Engineer: What surface does this nanobody cover on bacterial RlpA, a probable endolytic peptidoglycan transglycosylase?

The target: MRLLKFVCFSSVLGLLYACSPKVSQQGKASYYADKFDGRKTASGEIFRNHKLTAAHKTLPFGTKVKVTNLNNGKTVKVRVNDRGPFVAGRIIDLSKKAAKKIDIDKEGVAKVKITYKK

The starting nanobody: DVQLVESGGGLVQPGGSLRLSCAASGFTSSIYVEGWFRQAPGKEREFIGAILRSSGTTFYAVSVKGRFTISRDNSKNTLYLQMNSLRPEDTAVYYCAAVPDDYPGGGGWDWYWGQGTLVTVSS

Computed backbone of the complex, before any changes:
């Protein structure tokens, strides 16, 4: 389920048309296994464990996504450069660095909320 | 060896339709997900959509939803992309892609690609 949030200031109708809505999605996250370091992602970019990147089913490549681990409240910002996960209930797969920043590498699979501009 | 071969590209007028095909061979395991991507000159590769082999569930990019349809003919082992209401901005090289069913349950996606077929939408 997606929630649309508008990030708007108190300007009149013109700014309302210029505001980009923020979208929120909840589900499970995992992270890339080490064997994928050096492999090409669906975007053509080389995957690196140490970069802050993620896979998402449909978001445009380059989309910036804020990922919140719902167990501990920690957040990390990642850039979408790959497709997937194509697993029921999983909404995002993180690079190992991104997973470590929010302790998902310790949990394996964790509940997250992702937030991004549409 | 793994092979994905696209066919059906060509020149089409704006508003027209075109059907692309993709034949897959050489996978040592079954295919988990198949999909279509495109890349216009000077632009980044764009995801079009995908279909899960086991369930037939489809996913589409917003840019093509409602105009493009992914389907599969299991008897011919062929993936299709039906493109309707084509516009000049749909001009691109279209790639078939697949992920084999050797996914270990963790993250990471090992995409295999075809060579591409050119679609030109022009008067």
């Amino acid at each position: 389920m997606r929630l649309l949030k508008f990030v708007c200031f108190s300007s009149v109708l013109g700014l309302l048309y210029a505001c980009s809505p923020k979208v929120s999605q909840q589900g499970k996250a995992s992270y890339y296994a080490d064997k994928f370091d050096g492999r090409k992602t669906a975007s053509g970019e080389i995957f690196r464990n140490h970069k802050l990147t993620a896979a998402h089913k449909t978001l445009p490549f380059g989309t910036k996504v804020k990922v919140t681990n719902l167990n501990n409240g920690k957040t990390v910002k990642v850039r979408v450069n790959d497709r997937g996960p194509f697993v029921a209930g999983r909404i995002i797969d993180l690079s190992k660095k991104a997973a470590k920043k929010i302790d998902i590498d310790k949990e394996g699979v964790a509940k997250v909320k992702i937030t991004y501009k549409k | 060896d793994v092979q994905l071969v696209e066919s059906g590209g060509g020149l089409v007028q704006p508003g027209g339709s075109l059907r692309l095909s993709c034949a897959a061979s050489g996978f040592t395991s079954s295919i988990y997900v198949e999909g279509w991507f495109r890349q216009a000159p000077g632009k980044e590769r764009e995801f079009i959509g995908a279909i899960l082999r086991s369930s037939g569930t489809t996913f589409y990019a917003v840019s093509v939803k409602g105009r493009f349809t992914i389907s599969r003919d299991n008897s011919k082992n062929t993936l299709y992309l039906q493109m309707n209401s084509l516009r000049p901005e749909d001009t691109a090289v279209y790639y078939c892609a697949a992920v084999p069913d050797d996914y270990p349950g963790g993250g990471g996606w090992d995409w295999y690609w075809g060579q591409g077929t050119l679609v030109t939408v022009s008067s």

Analyst: It covers a patch of loops, strands and a little helix, where the target's F36, A42 and F86 lie among charged residues such as K35, R39, R83 and R90. Numbering is sequential along each chain, with no antibody scheme. Every structure and outcome here is computed, and none is measured.

Engineer: I'm worried that G to L at position 108 might wreck binding. Should I be?

Analyst: Yes, binding is predicted to worsen. This CDR3 glycine only grazes the target's Y32, F36 and D93, and with leucine the binder has no reliable placement. There is probably too little room for a bulky side chain.

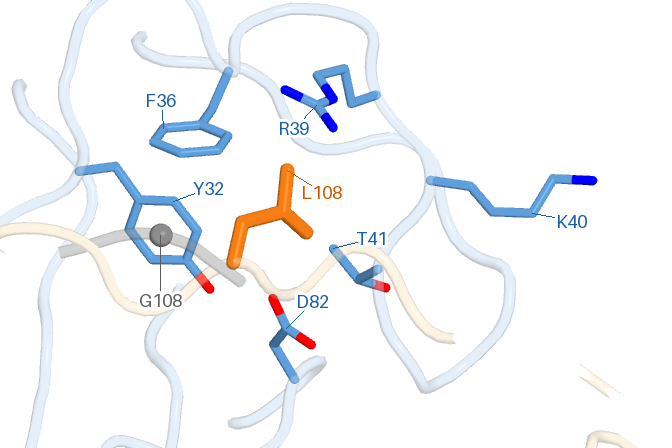
G to L at 108 near target Y32, F36 and R39, with the old side chain gray, the new one orange and target residues blue. Here and below, any dashes link polar atoms that lie close in one sampled model; the text goes by what most predictions agree on, which may be fewer bonds.

Engineer: Would A to L at 50, G to R at 105 and G to D at 108 together hurt the binder's grip?

Analyst: Yes, they are expected to weaken it. Alanine 50 in CDR2 rests against target F86, and the backbone of glycine 105 in CDR3 hydrogen-bonds to target R90. The variant cannot be placed with confidence, and no one mutation can be blamed.

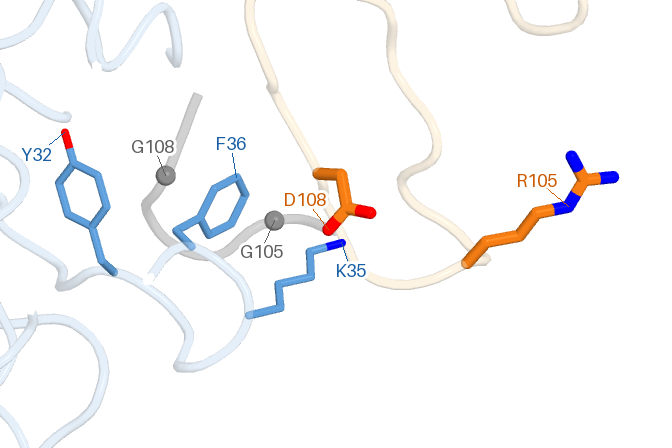
G to D at 108 and G to R at 105, laid onto the earlier pose beside target Y32, K35 and F36.

Engineer: Does L to F at 52, with G to D at 106, leave affinity intact?

Analyst: No, predicted affinity drops. The CDR2 leucine touches target F86, and the CDR3 glycine's backbone bonds to target R90. The new pose is uncertain, so extra bulk and lost backbone freedom are only possible causes.

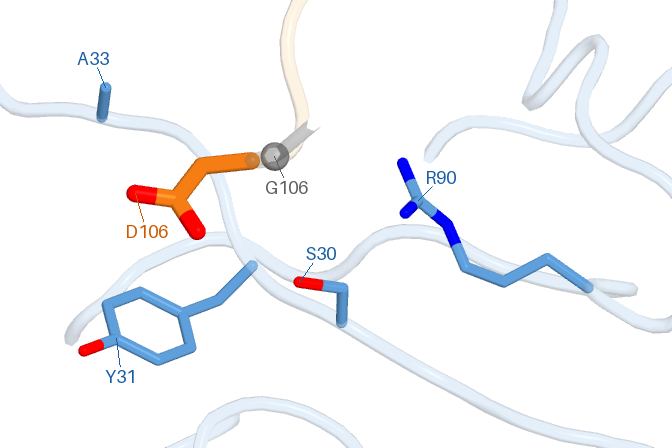
G to D at 106, with target S30, Y31, A33 and R90.

Engineer: Does A to W at position 50 alone make a better or a worse binder?

Analyst: A worse one, by prediction, with no dependable pose. Alanine already reaches target F86, so a large indole would plausibly crowd it.

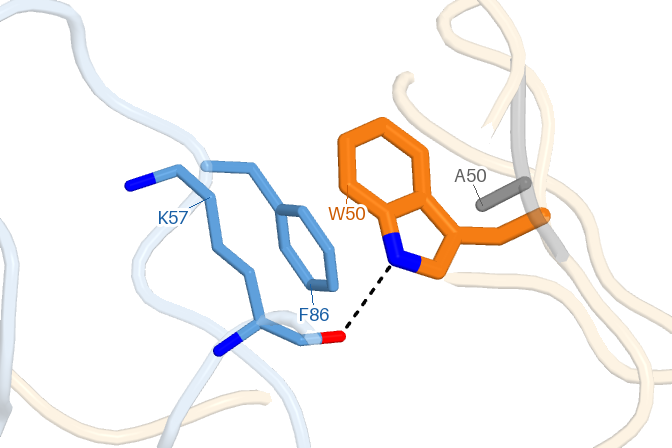
A to W at 50, with target K57 and F86.

Engineer: Should I worry about Y to N at position 103?

Analyst: No, it is predicted to enhance binding, and this variant becomes the running best. The CDR3 tyrosine hydrogen-bonds to target R90, whereas asparagine lies against target F36. The smaller residue may let the loop settle more comfortably.

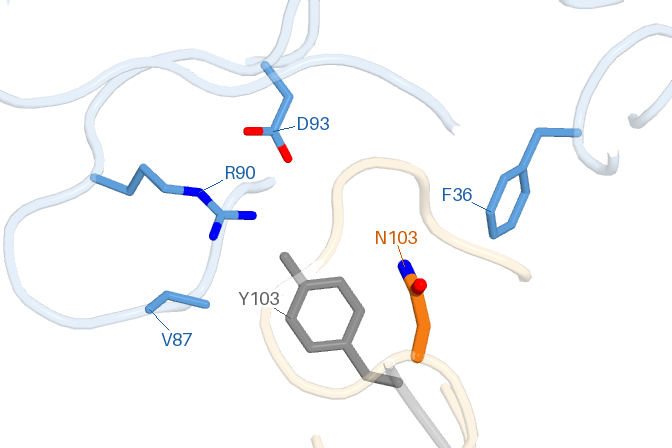
Y to N at 103, with target F36, V87, R90 and D93.

Engineer: On that background, would Y to W at position 32 hurt the grip?

Analyst: Yes, modelled binding weakens. Either ring at this CDR1 position leans on target F86 and hydrogen-bonds to its backbone, so the contacts don't explain the loss.

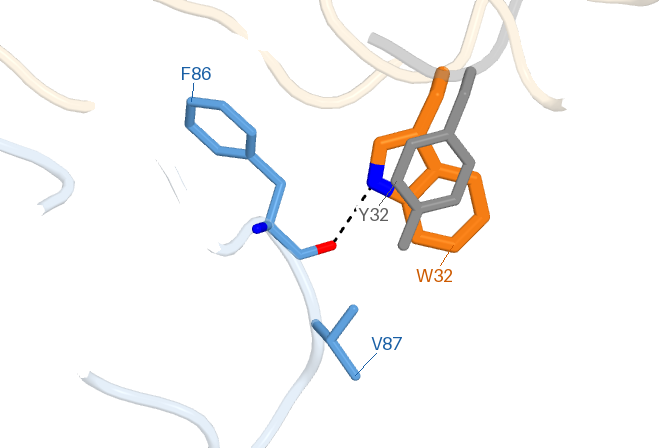
Y to W at binder position 32, with target F86 and V87.

Engineer: Does G to S at position 107 preserve affinity?

Analyst: No, computed affinity falls. In the running best, this CDR3 glycine only brushes the target. Serine hydrogen-bonds to target S30 and the Y31 backbone and sits against Y31, while binder F37 and F47 gain contact with target F61. Those gains don't account for a loss; perhaps the loop needs a shape that glycine adopts more easily.

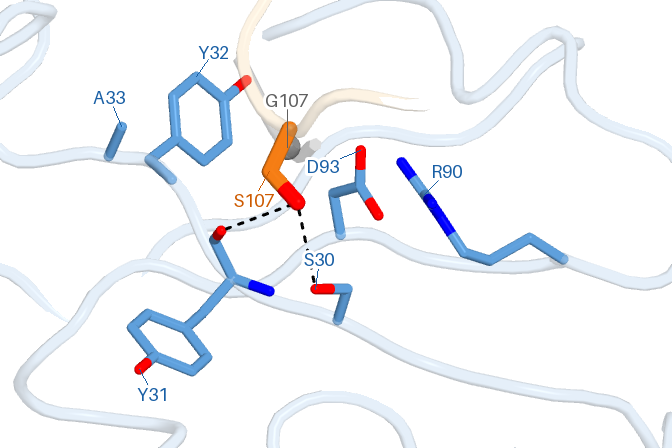
G to S at 107, with target S30, Y31, Y32 and R90.

Engineer: Is the binder better or worse with L to I at 52 and W to E at 109?

Analyst: Worse in the prediction, with no settled pose. The CDR3 tryptophan covers target G84, P85 and F86 and hydrogen-bonds to D93. Glutamate would remove that ring and could repel the aspartate, although the branched isoleucine near F86 may also matter.

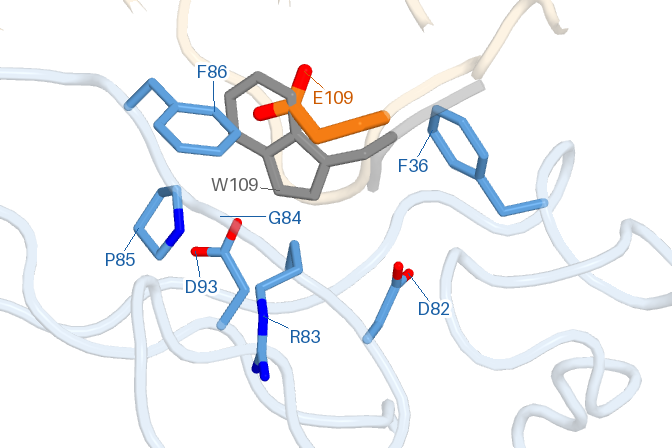
W to E at 109, with target G84, P85, F86 and D93.

Engineer: Might E to M at 34 plus W to Y at 109 wreck binding?

Analyst: No, binding is expected to improve, and both mutations carry forward. Tyrosine keeps a ring against target P85 and F86, loses G84, and hydrogen-bonds to the F86 backbone instead of D93. Binder F37 and F47 pick up target F61. Position 34 in CDR1 has no consistent target contact either way, but could act indirectly, so the credit can't be divided.

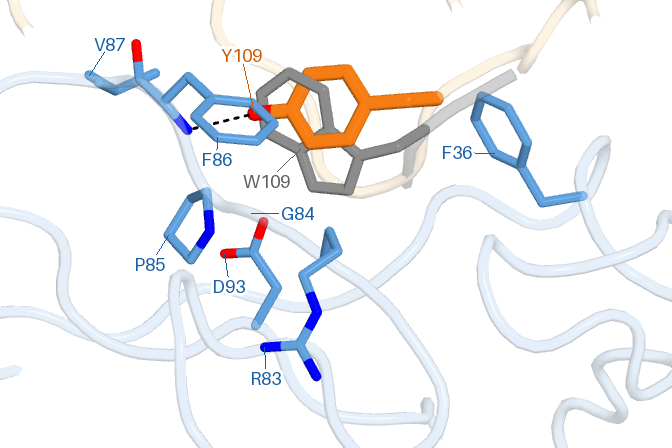
W to Y at 109, with target P85, F86 and D93.

Engineer: Would W to Q at position 111 loosen the grip?

Analyst: Yes, the predicted loss is large. This CDR3 tryptophan nestles against target A42, R83 and F86 and hydrogen-bonds to D82. With glutamine, no convincing pose emerges. An amide can donate a hydrogen bond, but probably cannot replace the broad ring.

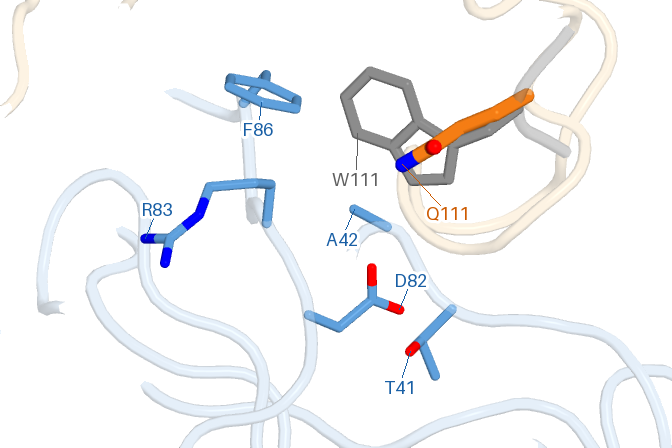
W to Q at 111, laid onto the earlier pose beside target A42, D82, R83 and F86.

Engineer: Does D to T at position 110 leave affinity unchanged?

Analyst: No, predicted affinity increases, giving a new running best. This CDR3 residue's salt bridge with target R39 becomes a hydrogen bond. Binder D102 gains a backbone hydrogen bond to target K35, which binder N103 now also touches, and binder Y109 trades target P85 and F86 for G84. The benefit may come from the loop resettling.

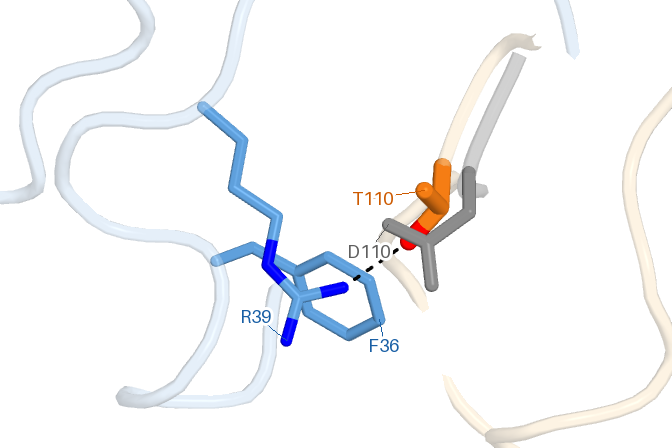
D to T at 110, with target F36 and R39.

Engineer: How would you assess F to K at position 59, better or worse?

Analyst: Worse, as modelled. The CDR2 phenylalanine spans target K57 and F86. Lysine keeps only K57, and placing like charges together probably adds to the cost.

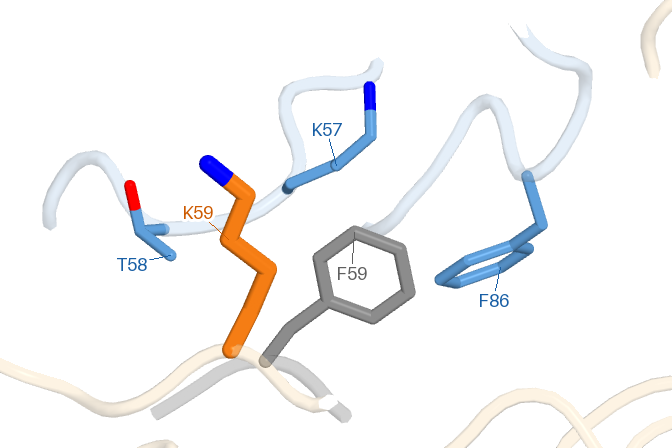
F to K at 59, with target K57, T58 and F86.

Engineer: I'm worried about L to T at position 52. Should I be?

Analyst: No, predicted binding improves, and threonine joins the running best. It only skims target F86, where leucine makes fuller contact. Meanwhile binder A50 meets F86, binder F47 reaches target K57, and binder F37 leaves target F61. A smaller residue may let CDR2 seat better.

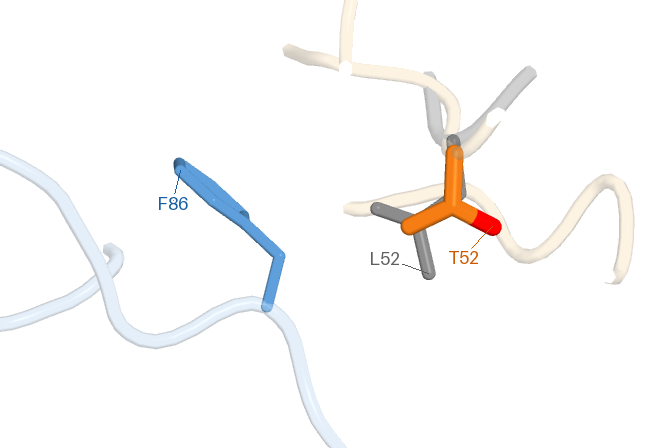
L to T at 52, with target F86.

Engineer: Would a round combining A to P at 50, D to R at 102 and N to E at 103 hurt the grip?

Analyst: No, it is predicted to tighten, and all three are kept. Proline stays against target F86. In CDR3, arginine gives up aspartate's backbone bond to target K35 and salt bridge with R39, and merely grazes V87. Glutamate forms a salt bridge with target K35 and lies against A33 and F36.

Elsewhere, binder F59 gains target T58 and binder G105 bonds to target S30, while binder Y32 loses its packing against F86 and binder F47 leaves target K57 and T58. The new charge pair may help, but this round isolates no mutation.

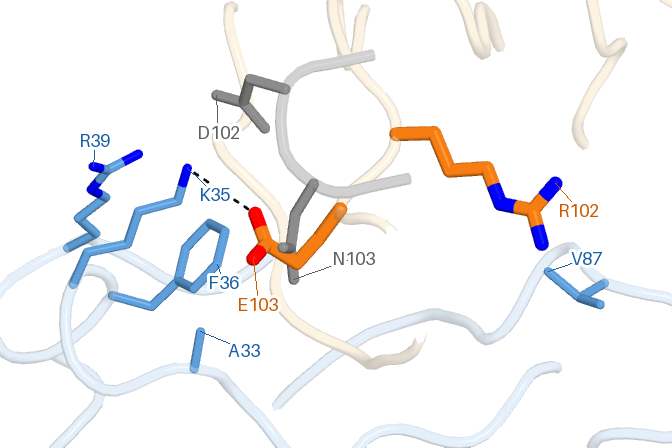
N to E at 103 and D to R at 102, with target A33, K35, F36, R39 and V87.

Engineer: Does V to F at position 33 leave affinity intact?

Analyst: No, computed affinity drops sharply. Both residues touch target F86 from CDR1, and binder Y109 even gains target P85, so the contacts don't explain it. Crowding by the larger ring is one possibility.

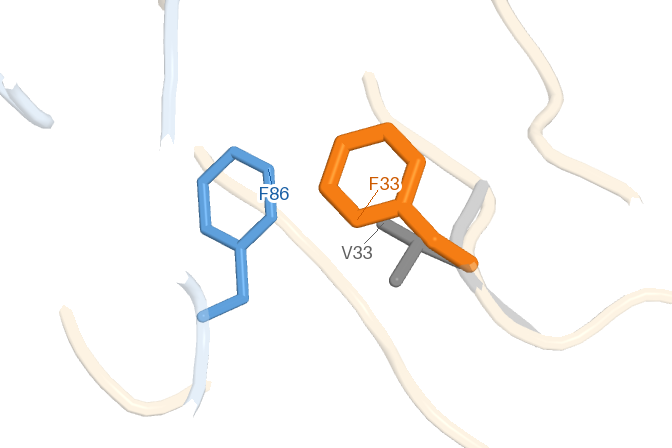
V to F at 33, with target F86.

Engineer: Which design ranks highest overall?

Analyst: The one carrying M34, P50, T52, R102, E103, Y109 and T110. It is predicted to bind far better than the start, with a confidently modelled interface.

Its sequence: DVQLVESGGGLVQPGGSLRLSCAASGFTSSIYVMGWFRQAPGKEREFIGPITRSSGTTFYAVSVKGRFTISRDNSKNTLYLQMNSLRPEDTAVYYCAAVPDREPGGGGYTWYWGQGTLVTVSS

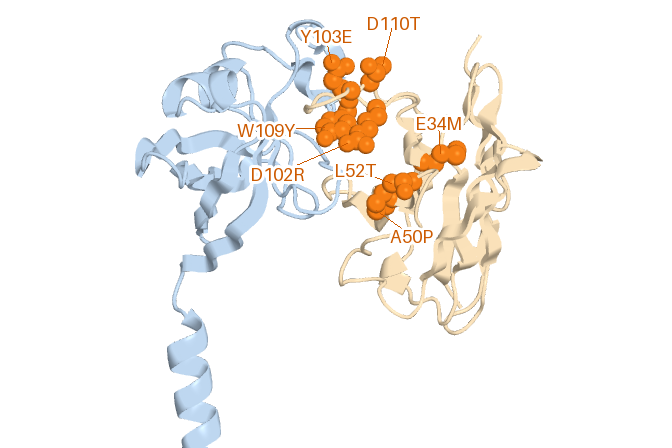
The whole final complex, with the target pale blue, the binder pale orange and side chains that differ from the start as orange spheres.

Engineer: So what does this target want from a binder?

Analyst: The predictions favor surrounding target F86 with compact residues at binder positions 33, 50 and 52 and aromatic rings at 109 and 111, with W111 also reaching target A42, D82 and R83. They prefer phenylalanine to lysine at 59, beside target K57. The binder's framework F37, F47 and W113 extend the packing, though they go untested.

In CDR3, they favor threonine at 110 facing target R39 and, as part of a combination, glutamate at 103 facing target K35. They also favor keeping glycines 105 to 108, a stretch whose backbone bonds to target S30, Y31 and R90, although only 107 and 108 are tested alone. They argue against adding side chains there, putting large rings at 33 or 50, enlarging binder Y32, or replacing the interface aromatics with flexible polar residues.